# Mutating a nanobody against an Enterococcus AraC-type domain

The target is an AraC-type arabinose-binding/dimerisation domain-containing protein from Enterococcus.

Target sequence: MPSYCQIISSALPLSLESIGNDWIQKTIERPNGYPLYHWVQTTSGEGEILIEGQTITLSEGQGILIPPHMPHSYKSIDSWHTCFATFNGTIQERIPKILGTDQWVLGENTTKFSYTQWIEETLEKYESHQINSLTTSKDVYSFLQQLSFGNVRTPMKIA

Starting nanobody (both chains are numbered sequentially): QVQLVESGGGLVQPGGSLRLSCAASGITSRILAMGWYRQAPGKQRELVARSLSGGKTEYADSVKGRFTISRDNDKSTVYLQMNSLKPEDTAVYYCNIKKARFPNLPDEDSWGQGTQVTVSS

All structures and binding effects described here are computer predictions, not laboratory measurements.

## 1. What does Thr28 to Ser do?

Thr28, in the binder's CDR1, only grazes the target's Gln6. Serine removes its methyl group.

Result: Predicted affinity is about the same, so the starting design remains the baseline. Ser28 makes no consistent target contact, suggesting that this position contributes little.

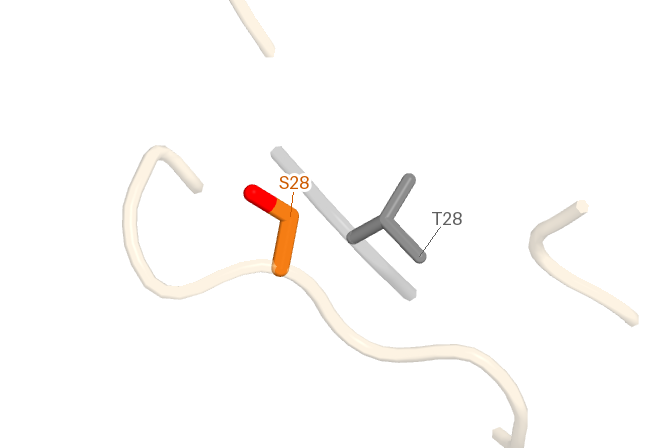
Thr28 to Ser, with the old binder overlaid on the new pose, the old side chain gray and the new one orange; no target residue (blue in other close-ups) is near enough to draw. Here and below, any dashes link polar atoms that lie close in one sampled model; the text counts only contacts that most of the models share.

## 2. How does Phe102 to Tyr fare?

The binder's Phe102, in CDR3, rests against target residues Tyr4, Ser18 and Phe84. The mutation adds a hydroxyl.

Result: The mutant performs on par with the baseline in silico and is set aside. Tyr102 keeps the same partners, so the shared aromatic ring is probably what matters.

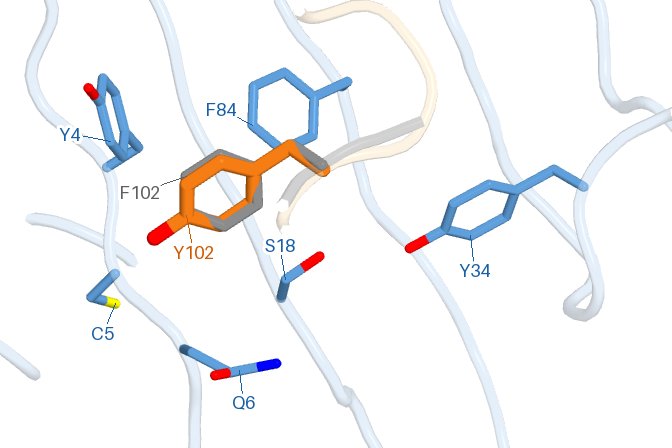
Phe102 to Tyr, with target Tyr4, Ser18 and Phe84.

## 3. What follows from Leu52 to Arg?

Leu52, in the binder's CDR2, lies against the target's Asn32. Arginine is longer and positively charged.

Result: Predicted affinity decreases, and leucine stays. Arg52 still touches Asn32 but gains no hydrogen bond, so it may pay for confining a charged group without compensation.

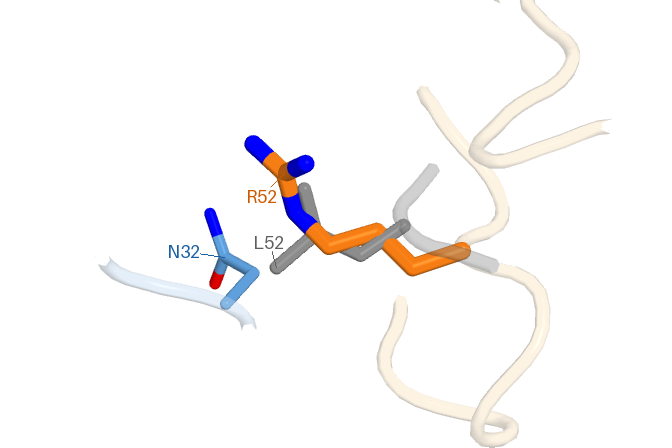
Leu52 to Arg, beside target Asn32.

## 4. What about Leu105 to Arg?

The binder's Leu105, in CDR3, meets the target's Trp23 and forms a backbone hydrogen bond with the target's Arg30.

Result: Predicted affinity barely moves, and the baseline stands. Arg105 preserves both interactions, and binder Phe102 adds a backbone hydrogen bond to target Arg30. Arginine's long stem can plausibly stand in for leucine against the tryptophan.

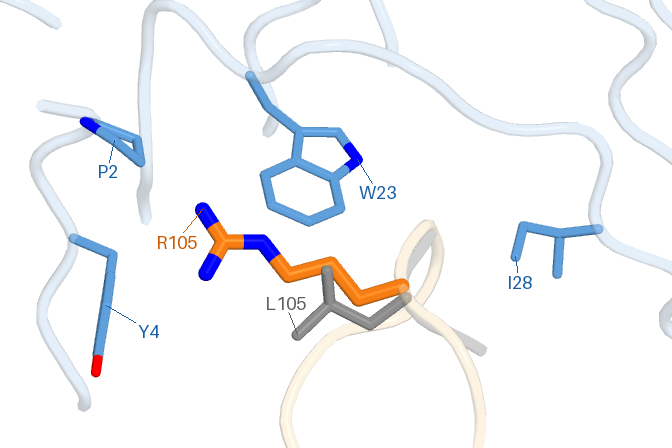
Leu105 to Arg, with target Trp23 and Ile28.

## 5. How does Pro103 to Leu compare?

Pro103, in the binder's CDR3, nestles among target Tyr34, His38, Phe84 and Thr86, with a backbone hydrogen bond to target Arg30.

Result: This mutant underperforms in silico and is dropped. Leu103 keeps those contacts, but binder Arg101 stops packing against target Tyr4, and binder Phe102 leaves target Ser18 and Phe84. Proline's compact, rigid ring probably helps position its neighbours.

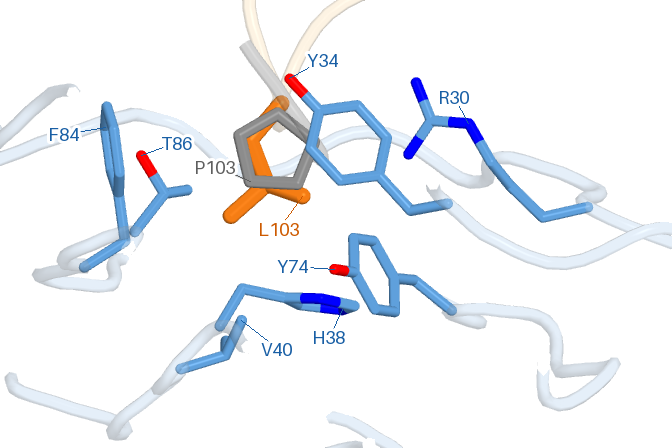
Pro103 to Leu, among target Tyr34, His38, Phe84 and Thr86.

## 6. What does Leu52 to Ile do?

The binder's Leu52 touches the target's Asn32. Isoleucine has the same size but branches closer to the backbone.

Result: Predicted affinity increases, making this mutant the baseline. Ile52 still meets Asn32, and neighbouring Ser53 gains a backbone hydrogen bond to the target's His69. The branching may settle CDR2 into a more suitable shape.

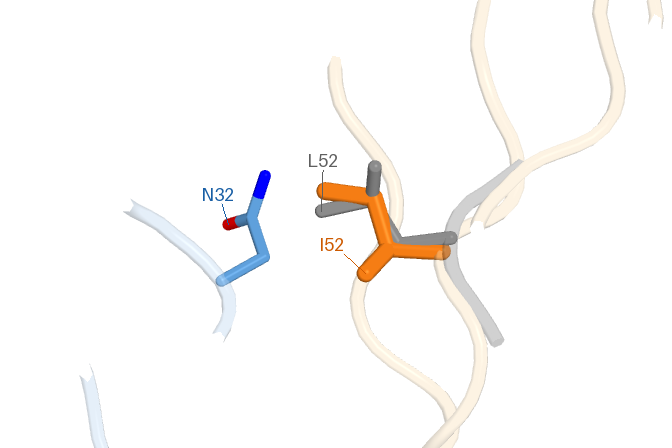
Leu52 to Ile, beside target Asn32.

## 7. What follows from Phe102 to Leu?

This mutation replaces the binder ring that contacts target Tyr4, Ser18 and Phe84 with a smaller aliphatic group.

Result: The mutant underperforms the baseline in silico, so phenylalanine stays. Leu102 trades target Ser18 for Trp23 and gains a backbone hydrogen bond to target Arg30, while binder Asn104 loses its bond to target Thr82. Since tyrosine is tolerated, a flat ring seems to suit these aromatic surroundings better.

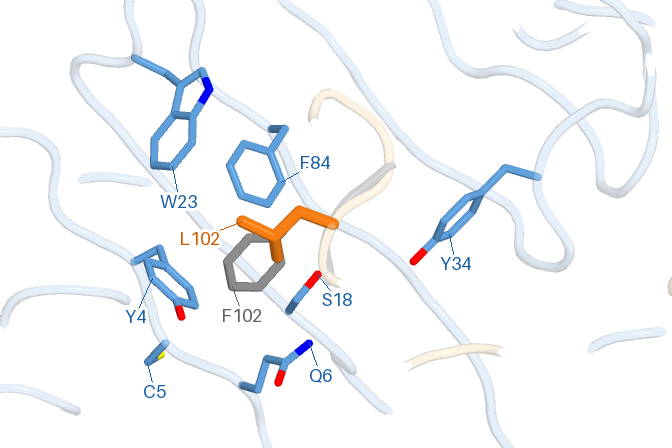
Phe102 to Leu, with target Tyr4, Ser18, Trp23 and Phe84.

## 8. How does Pro103 to Leu fare alongside Ile52?

On this baseline too, the binder's Pro103 contacts target Arg30, Tyr34, His38, Phe84 and Thr86.

Result: Predicted affinity decreases sharply, and proline is retained. Leu103 again keeps its partners while its neighbours suffer: binder Asn104 loses target Tyr74 and Thr82, though it gains Trp23, and binder Pro106 loses target Ile28. This reinforces the idea that Pro103 shapes the loop.

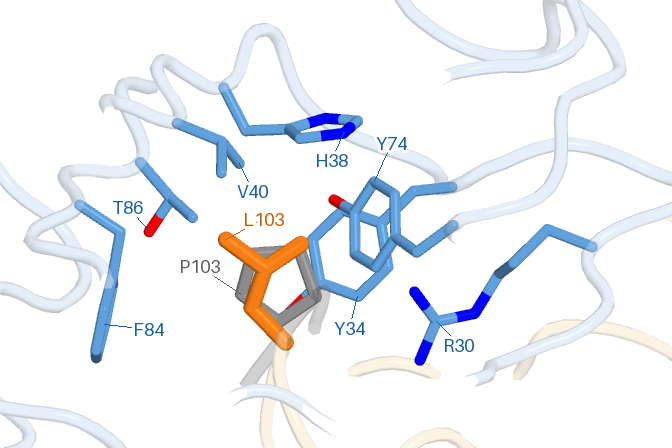
Pro103 to Leu, with target Arg30, Tyr34, His38 and Tyr74.

## 9. What about Ser53 to Asn?

The binder's Ser53, in CDR2, makes a backbone hydrogen bond with the target's His69. Asparagine is also polar, but larger.

Result: Predicted affinity decreases, leaving the baseline unchanged. Asn53 only brushes target Pro35 and His69, and binder Leu32 comes away from Pro35. The larger side chain may nudge the binder off this patch.

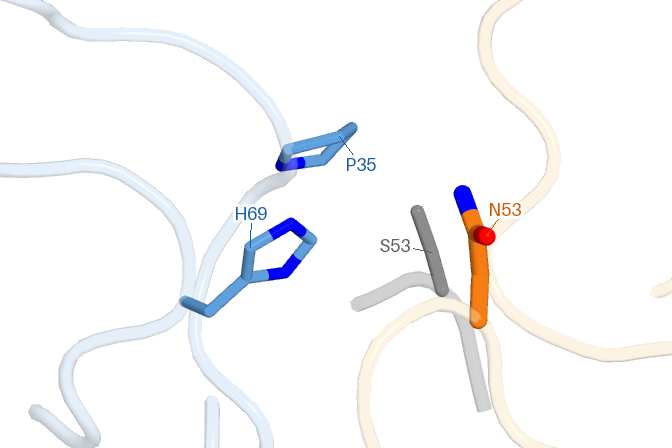
Ser53 to Asn, near target Pro35 and His69.

## 10. What does Ala100 to Gly do?

Ala100, in the binder's CDR3, makes only glancing contact with target Arg30 and Tyr34.

Result: In silico, the mutant underperforms and is discarded. Yet new backbone hydrogen bonds link Gly100 to target Tyr34 and binder Phe102 to target Arg30. The contacts don't explain the decline; glycine's flexibility might make the loop costlier to order.

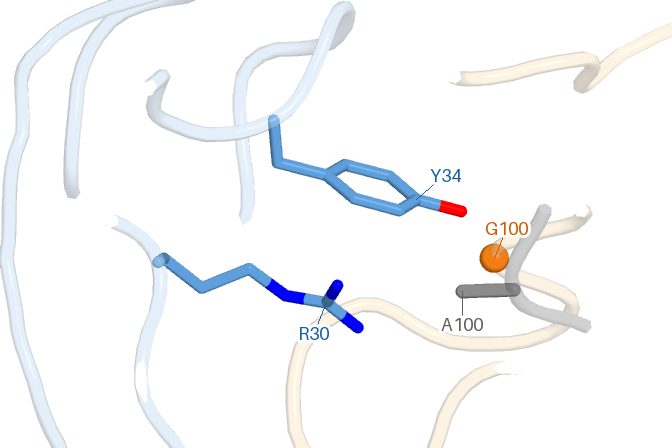
Ala100 to Gly, near target Arg30 and Tyr34.

## 11. How does Gly54 to Tyr compare?

The binder's Gly54, in CDR2, scarcely reaches the target's His69. Tyrosine adds a large ring.

Result: Predicted affinity holds level, and glycine stays. Tyr54 leans on His69, and binder Ala100 and Arg101 engage target Tyr34. However, binder Arg30 and Leu32 lose Tyr34, and Ser53 loses its bond to His69. The gains and losses apparently cancel.

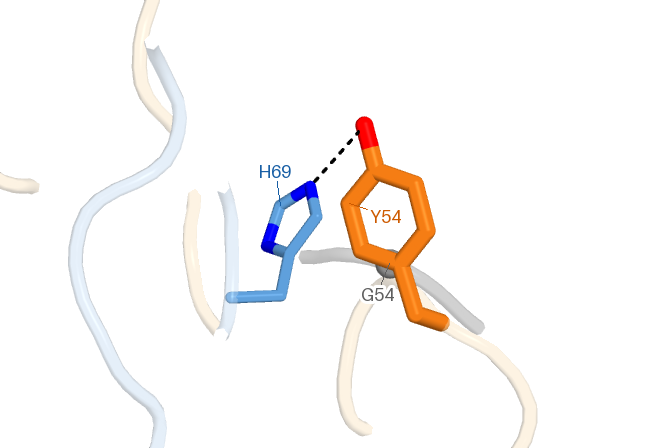
Gly54 to Tyr, beside target His69.

## 12. What follows from Leu105 to Asp?

This mutation puts a short, acidic side chain where the binder's Leu105 touches target Trp23 and bonds through its backbone to target Arg30.

Result: The mutant outperforms in silico and becomes the baseline. Asp105 keeps both interactions. Binder Ser53 gains target Pro35 and binder Asn104 gains target Val40, while binder Pro103 loses target Phe84. A negative charge near target Arg30 might help, but no new salt bridge appears and arginine here carries no penalty, so the cause is uncertain.

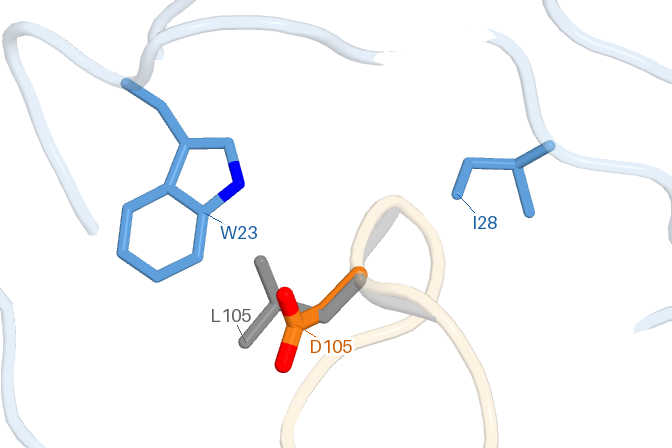
Leu105 to Asp, with target Trp23 and Ile28.

## 13. What about Ser53 to Lys?

The binder's Ser53 now rests on target Pro35 as well as bonding to His69. Lysine is long and positively charged.

Result: Predicted affinity decreases, so serine remains. Lys53 keeps Pro35 but loses the hydrogen bond. Like asparagine, it may be too large for this spot.

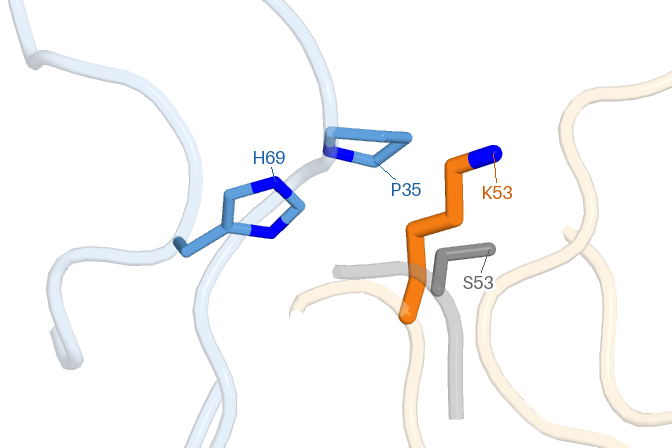
Ser53 to Lys, near target Pro35 and His69.

## 14. How does Ser53 to Thr fare?

Threonine adds a methyl group to the binder's Ser53, which contacts target Pro35 and His69.

Result: The mutant roughly matches the baseline in silico and is not adopted. Thr53 keeps Pro35 but also loses the His69 bond, and binder Asn104 loses its bond to target Thr82. A small side chain therefore seems more important here than the bond itself.

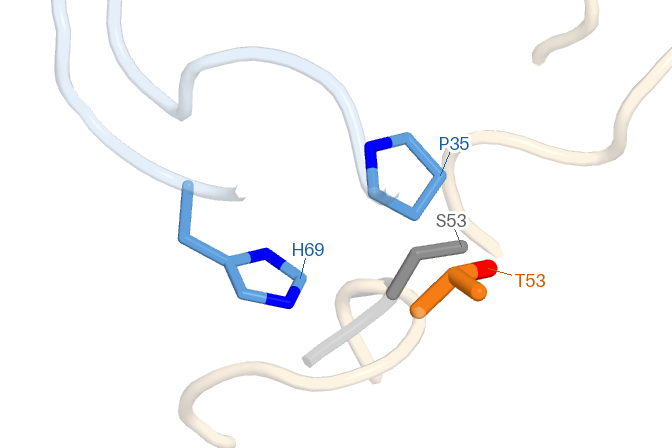
Ser53 to Thr, near target Pro35 and His69.

## 15. What does Gly54 to Asp do?

This mutation adds a negative charge at the binder's Gly54, just within reach of target His69.

Result: Predicted affinity is essentially unchanged, as is the baseline. Asp54 packs against His69, but as with tyrosine, the closer contact seems to bring no net benefit.

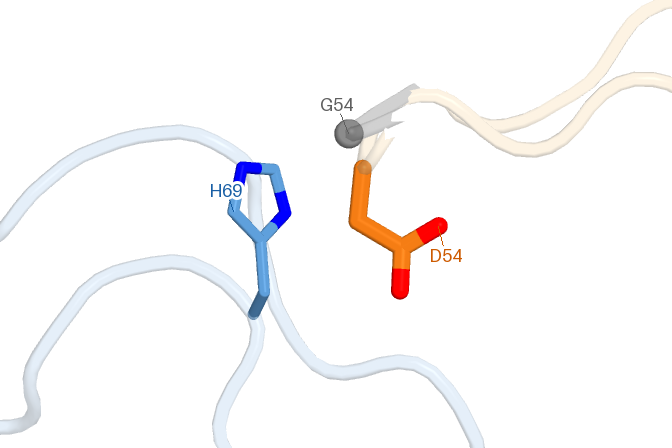
Gly54 to Asp, beside target His69.

## 16. How does Pro106 to Tyr compare?

The binder's Pro106, in CDR3, sits against the target's Ile28. Tyrosine frees the backbone and reaches farther.

Result: Predicted affinity increases, and the mutation is kept. Tyr106 spans target Lys26 and Ile28. Binder Arg30 and Arg101 gain packing against target Glu17 and Gln6, respectively, while binder Ser53 loses target Pro35 and binder Asn104 loses its bond to target Thr82. The broad ring probably covers more of this target loop than proline can.

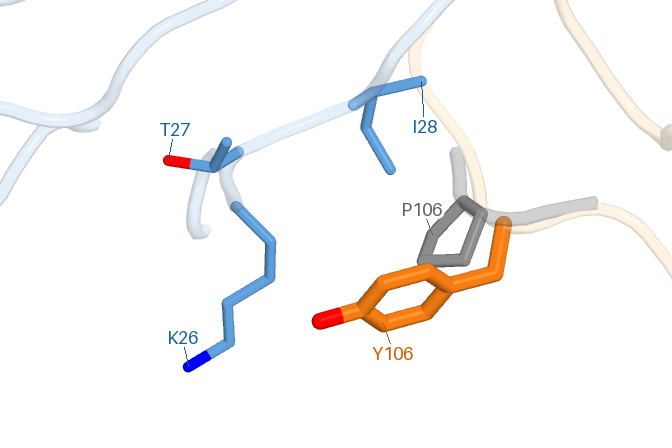
Pro106 to Tyr, with target Lys26, Thr27 and Ile28.

## The best design

Combining Leu52 to Ile, Leu105 to Asp and Pro106 to Tyr gives the best design. It far outperforms the start in silico, with a confidently predicted interface.

Final sequence: QVQLVESGGGLVQPGGSLRLSCAASGITSRILAMGWYRQAPGKQRELVARSISGGKTEYADSVKGRFTISRDNDKSTVYLQMNSLKPEDTAVYYCNIKKARFPNDYDEDSWGQGTQVTVSS

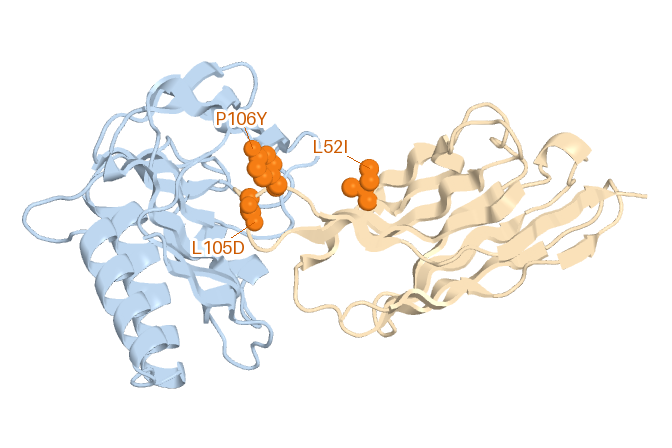
The final complex, with the target pale blue, the binder pale orange and the mutated side chains as orange spheres.

## What this target wants from a binder

The predictions favor an interface carried mainly by CDR3: an aromatic ring at binder position 102 against target Tyr4 and Phe84, proline at 103 against Tyr34 and His38, aspartate at 105, and tyrosine at 106 over Lys26 and Ile28. In CDR2, they favor isoleucine at 52 beside target Asn32 and a small serine or threonine at 53. Binder positions 28 and 54 tolerate the changes tried.

Other contacts persist, though they go untested by mutation. Binder Arg30 and Asp107 form salt bridges with target Glu17 and Arg30, respectively, while binder Arg101 and Asn104 hydrogen-bond to target Tyr4 and Gln25.

The predictions disfavor arginine at binder position 52, asparagine or lysine at 53, glycine at 100, leucine at 102 and, above all, leucine at 103.